Mutations in a minibinder against an Aestuariispira insulae HEAT repeat protein

The target is a HEAT repeat protein from Aestuariispira insulae, or possibly one domain of it. The site is a largely helical surface of mixed nonpolar and polar residues, bordered by a loop.

Target sequence: MWPDGYCKPVPPVLDDANRVSMKAAALHFDQIFAGDDVASICEAILQAAGLMKDWEWVFVRVQSMLERPDPGIRIGAMKGLGHLVRENEKLDLDAAEEMVGMWLESEDLALREQCEQVKGYILEARLHHRKLGF

Starting 75-residue minibinder: NILDMSEEEMLKEIERLMKTKPPSTAIVIFMMMIKKLQRALEEIDPGDKERRRKIRRIIKVLKKGIKQLEKELEQ

The predicted pose of the binder on its target:
């Protein structure tokens, strides 16, 4: 039942989630992003990065949230980009690196530190792609 | 913590969420629960067959719940 590699589990629903579920998730997240609750927005960004198959959908929202005036939202958005780098194999890593570069010289030390962490995630993802022949 | 709940507690919570949350919200909650449970299956001792069977049953109920919620959204 579980001889090698931790017994293959039931395929994740996220791999096979249909269009209706993806639209429902998008609606749920966009209602939160339209509001002003920093904690809810930051949690939603991380959840979306892990759940949404369409990386471009998430990427556009990260970009929008980075332009918000609240520094907590901006830091949360950069954390979301990092999560997207780690969770989504289809993410355009050049686009992600370019986005990080736009904020590397922010006056906000915490945002700069988060940018450096995401740069590290991008490097790890590039090395992983080389091992797999991407 | 969903991993610490009994199967009966989980089923009641799923039913409660379907009755009290908007369908789109419930779908996201269920998808997050499935993701967490699937990761747990990768980490739990393969010899713990009963706990793994419980988790797979819960995932099946969550998937059925998502299918029901999808039908509600299409109406």
């Amino acid at each position: 039942m579980w001889p090698d590699g931790y017994c293959k589990p039931v395929p994740p629903v996220l791999d096979d989630a249909n269009r209706v579920s993806m639209k429902a998730a998008a609606l749920h997240f966009d209602q939160i992003f339209a509001g002003d609750d920093v904690a809810s927005i930051c949690e939603a960004i991380l959840q979306a990065a892990g759940l949404m198959k369409d990386w471009e959908w998430v990427f556009v929202r990260v970009q929008s949230m980075l332009e918000r005036p609240d520094p907590g939202i901006r830091i949360g958005a950069m954390k979301g980009l990092g999560h997207l780098v780690r969770e989504n194999e289809k993410l355009d890593l050049d686009a992600a690196e370019e986005m990080v570069g736009m904020w590397l010289e922010s006056e906000d030390l915490a945002l700069r530190e988060q940018c450096e962490q995401v740069k590290g995630y991008i490097l790890e993802a590039r090395l992983h792609h080389r091992k797999l022949g991407f | 913590n969903i991993l610490d709940m009994s199967e009966e507690e989980m089923l009641k919570e799923i039913e409660r969420l379907m009755k009290t949350k908007p369908p789109s919200t419930a779908i996201v909650i269920f998808m997050m629960m499935i993701k967490k449970l699937q990761r747990a299956l990768e980490e739990i001792d393969p010899g713990d067959k009963e706990r793994r069977r419980k988790i797979r049953r819960i995932i099946k109920v969550l998937k059925k719940g998502i299918k029901q919620l999808e039908k509600e959204l299409e109406q």

At the start, binder helix 2 lays V28, M31 and M32 across a patch that includes target A25, F29 and L51, while helix 3 meets target V13, N18, V20 and S21. All structures and binding effects described here are computed predictions, not laboratory measurements. Each candidate is compared with its parent, the best design so far, and its mutations carry forward only if it scores above that parent.

1. R39K scores level with the parent. Binder R39 forms a salt bridge with target E87, whereas the lysine finds no lasting partner and the binder shifts. This bridge appears dispensable.

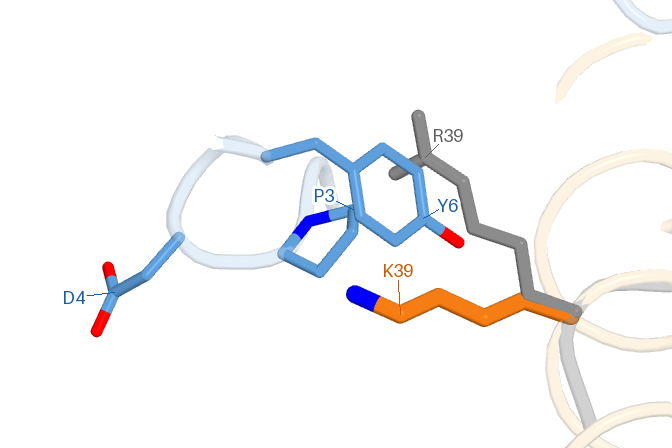
R39K near target P3, D4 and Y6, with the old binder laid onto the new pose (old side chain gray, new one orange, target residues blue). Here and below, any dashes link polar atoms that lie close in one sampled model; the text follows the consensus of the predictions, so the two can differ.

2. T25S, I27L, Q38F and R56L together score about the same as the parent. L27 still rests on target S21, F38 only grazes the target loop as the glutamine does, and position 56 stays out of contact. S25 largely lets go of target H28, but binder S24 gains a hydrogen bond to it, which may compensate.

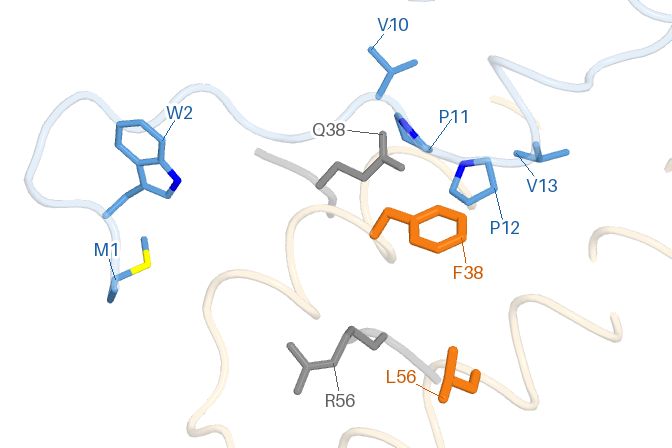
Q38F and R56L, with target V10, P11, P12 and V13.

3. With V28M, M32P, P46R and R52W, the candidate scores far below the parent and has no reliable docked position. In the parent, V28 sits against target A25, H28 and F29, and M32 against target Q47 and L51; the other two positions lack steady contacts. A mid-helix proline probably distorts this face, and methionine may crowd position 28, but the effects are not separated.

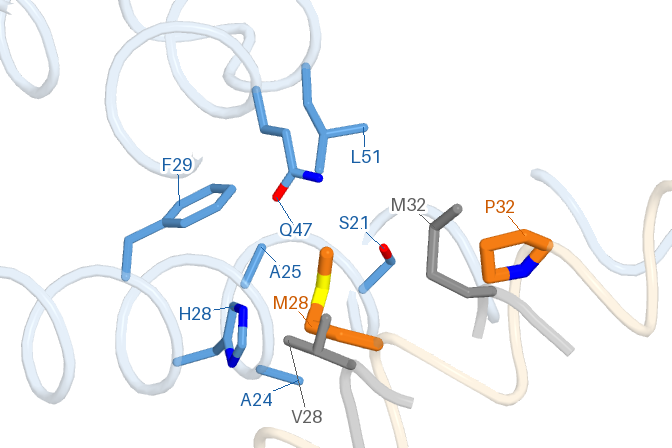
V28M and M32P, with target A25, H28, F29, Q47 and L51.

4. S24F, I34F and K49Y score far below the parent, leaving the binder's placement uncertain. The parent's S24 lies against target A24 and its I34 against target V13, while K49 is off the interface. Either phenylalanine may be too bulky for the space available.

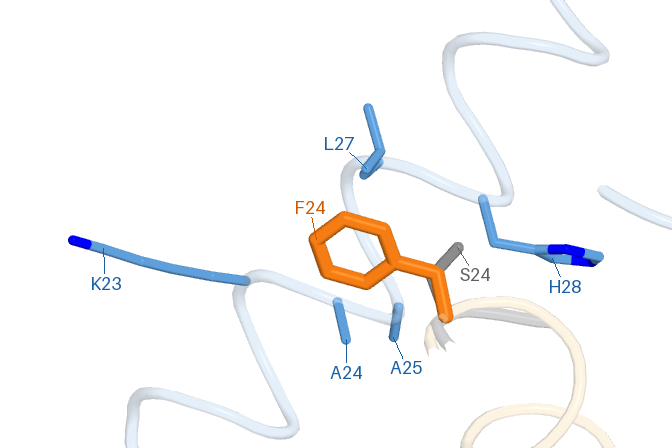
S24F laid onto the parent's pose, beside target A24, L27 and H28.

5. The combination of E9K, K21H, M31Q and K64L scores far below the parent and yields no dependable complex. Of these binder residues, only M31 has steady contacts, with target M22 and L51. A polar amide facing those hydrophobic side chains is the likeliest cause.

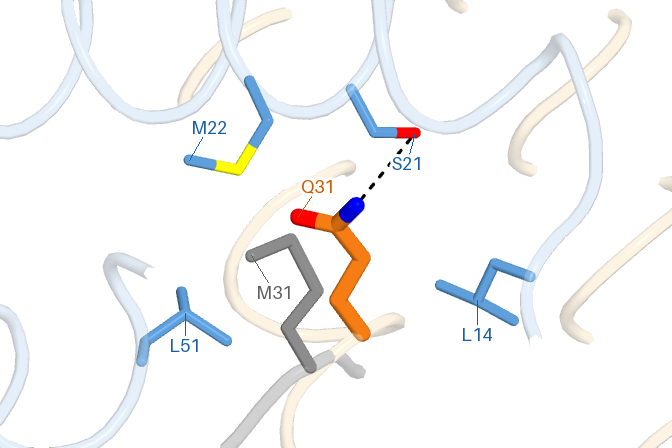
M31Q, with target L14, S21, M22 and L51.

6. V28I, L41F and E70L score on a par with the parent. In a shifted pose, I28 keeps the valine's contacts and adds target Q47 and L51, while F41 brushes target C7 and K8. L70 stays against target V20 and S21 but cannot make the glutamate's hydrogen bonds to N18 and S21. Gains and losses may cancel.

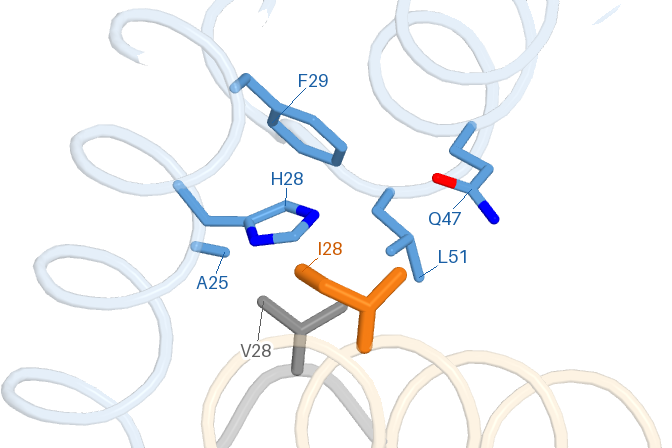
V28I among target A25, H28, F29, Q47 and L51.

7. E42M leaves the score essentially unchanged. Neither side chain engages the target steadily. The salt bridge from binder R39 to target E87 disappears, again at no evident cost.

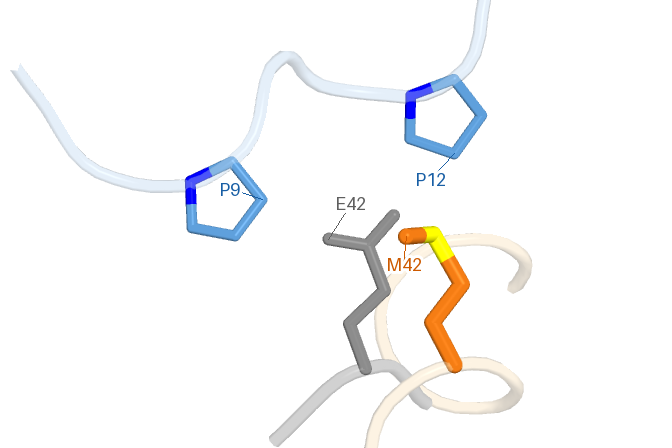
E42M, with target P9 and P12.

8. On its own, T25S scores even with the parent. Threonine leans on target H28, whereas serine, lacking the methyl group, hydrogen-bonds to it. Either small hydroxyl side chain seems adequate.

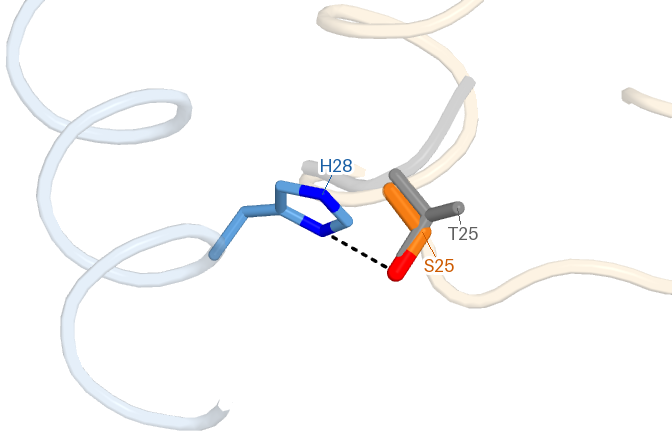
T25S beside target H28.

9. S24P, M31L, E42M and E70N score above the parent, and all four carry forward. P24 extends the serine's contact with target A24 to L27 and H28; near the start of a helix, proline can add nonpolar surface with little strain. L31 keeps target L51 but loses M22, and M42 remains free. The shorter, neutral N70 retains contact with target V20 and a hydrogen bond to S21. The proline's wider contact is a plausible source of the gain, though it is not tested alone.

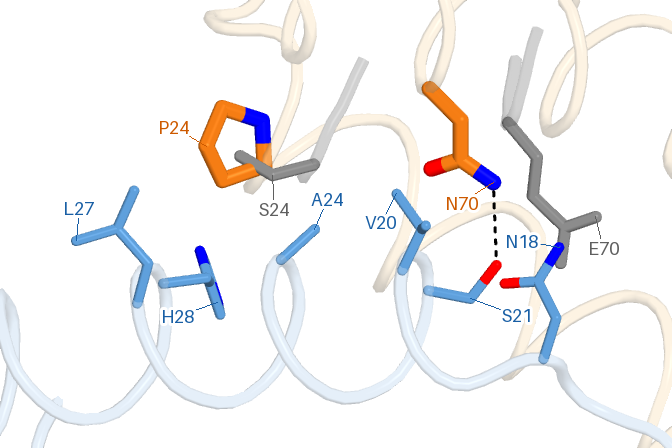
E70N and S24P, with target N18, V20, S21, A24, L27 and H28.

10. V28D, I34W and E74Q score far below the new parent, with no trustworthy pose. In this parent, I34 has no steady contact and E74 only skims target V20, but V28 nestles against target A25, H28 and F29. Burying a carboxylate there is probably costly, although the large tryptophan may contribute.

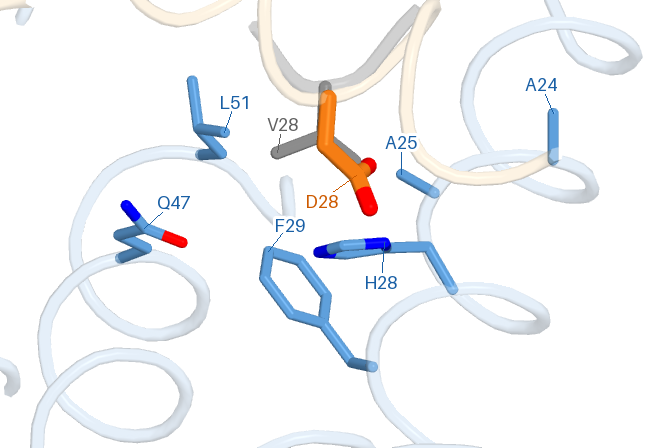
V28D laid onto the parent's pose, among target A25, H28 and F29.

11. N70M alone scores far below the parent, and the binder can no longer be placed reliably. Asparagine touches target V20 and hydrogen-bonds to S21, a polar role that methionine fills poorly. Yet leucine is tolerated in candidate 6, so lost polarity is an incomplete explanation; methionine's length or the different surrounding mutations may matter.

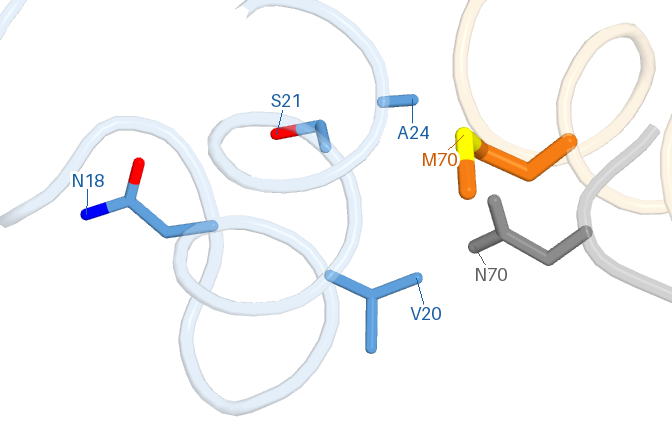
N70M, with target N18, V20, S21 and A24.

12. M32L scores above the parent and is kept. Both side chains lie against target Q47 and L51, so the gain comes without new partners. The branched, less flexible leucine may fit the same surface more snugly.

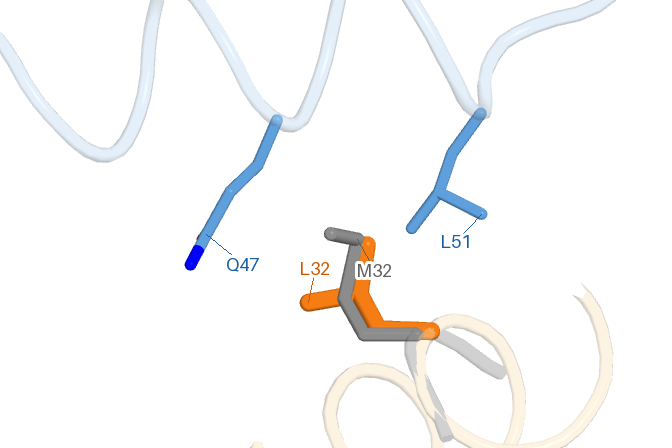
M32L beside target Q47 and L51.

13. Carrying I27V, Q38N and E72K, this candidate scores above the parent and replaces it. V27 covers target S21 and A24 as isoleucine does, N38 lightly touches target P11 and V13, and position 72 has no steady partner. A smaller residue may suit the close approach at position 27, but the contacts do not clearly explain the gain.

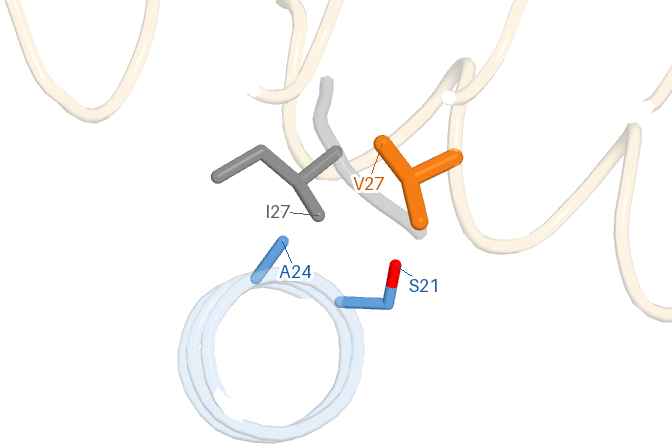
I27V beside target S21 and A24.

14. V27L, D45W and R52I score below the parent. L27 keeps target S21 but loses A24, W45 grazes target W2, and position 52 stays free. The binder shifts, gaining some contacts along helix 2 but parting its P24 from target A24 and its T25 from target H28. Leucine may displace this end of the helix, although it replaces isoleucine without evident cost in candidate 2 and is not isolated here.

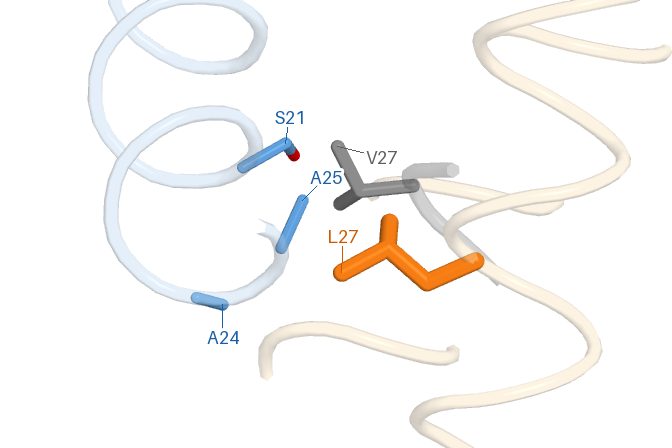
V27L, with target S21, A24 and A25.

15. I2L scores much like the parent. The position lies in the binder's N-terminal loop, where neither isomer holds a contact with the target.

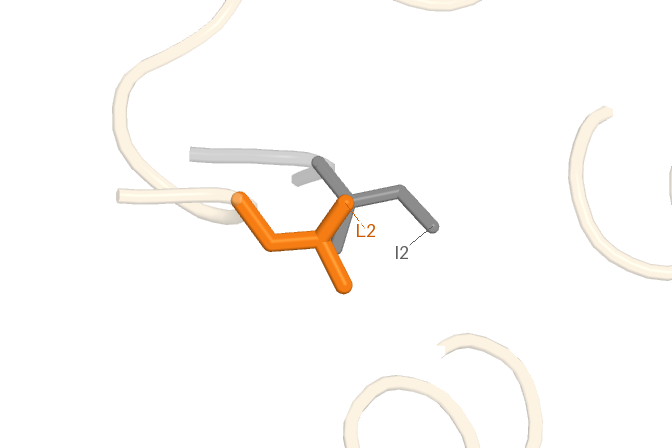
I2L, with no target residue close enough to draw.

16. Together, L31Q, K63M, L73E and E74I score far below the parent and give no convincing docked structure. The mutations replace the leucine resting on target L51, remove the charge that pairs with target D16, and alter both helix 3 residues 73 and 74 near target V20. As in candidate 5, glutamine at position 31 is suspect, but the lost salt bridge could also matter.

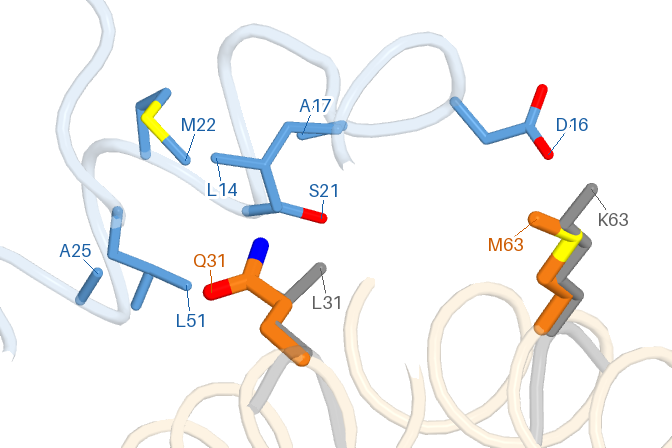
K63M and L31Q laid onto the parent's pose, with target D16, M22 and L51.

17. N38I, P46I and R56V score far below the parent. Binder position 38 loses its faint contact with target P11 and V13, I46 gains one with target Y6, and position 56 remains free. These small contact changes do not explain the drop; losing the loop proline might alter the binder's own shape.

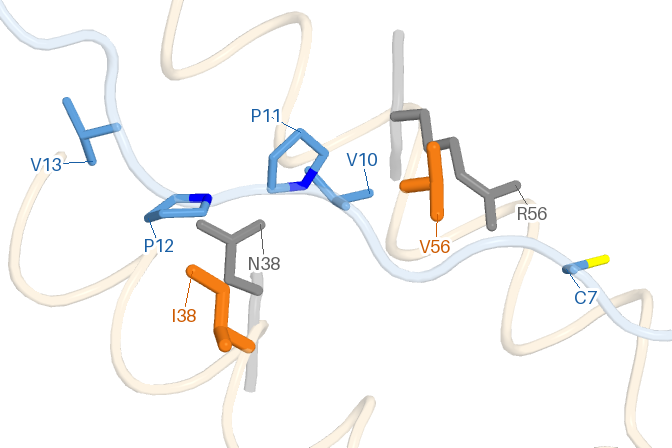
N38I and R56V, with target V10, P11, P12 and V13.

The best design overall is candidate 13, which scores far above the start and has a confidently predicted interface. It carries S24P, I27V, M31L, M32L, Q38N, E42M, E70N and E72K.

Final sequence: NILDMSEEEMLKEIERLMKTKPPPTAVVIFLLMIKKLNRALMEIDPGDKERRRKIRRIIKVLKKGIKQLNKKLEQ

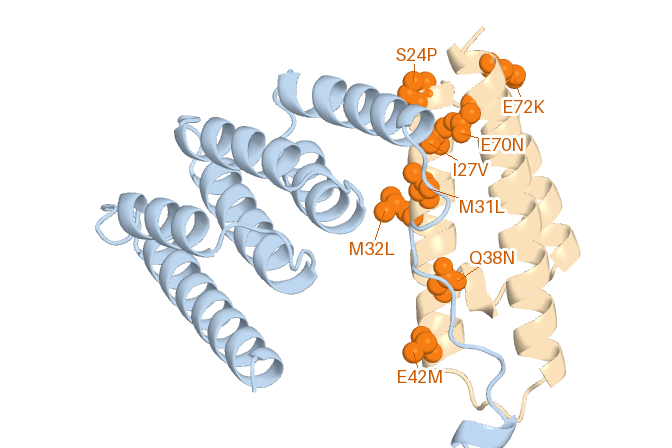
The final complex, with the target pale blue, the binder pale orange and side chains that differ from the start as orange spheres.

The predictions favor compact nonpolar side chains along binder helix 2: proline at 24 against target A24, L27 and H28, valine at 27 against target S21 and A24, valine at 28 against target A25, H28 and F29, and leucines at 31 and 32 on target L51. Among these, only L32 has its benefit isolated.

Polar contacts surround this core in the model. A small hydroxyl residue at binder position 25 meets target H28, binder K35 engages target E87 and the G50 backbone, and binder K63 pairs with target D16. Binder N70 hydrogen-bonds to target N18 and S21 and joins binder E74 in covering target V20. The predictions argue against methionine at binder position 70 and, less directly because other mutations accompany them, against aromatic bulk at 24 or 34, aspartate or methionine at 28, glutamine at 31 and proline at 32.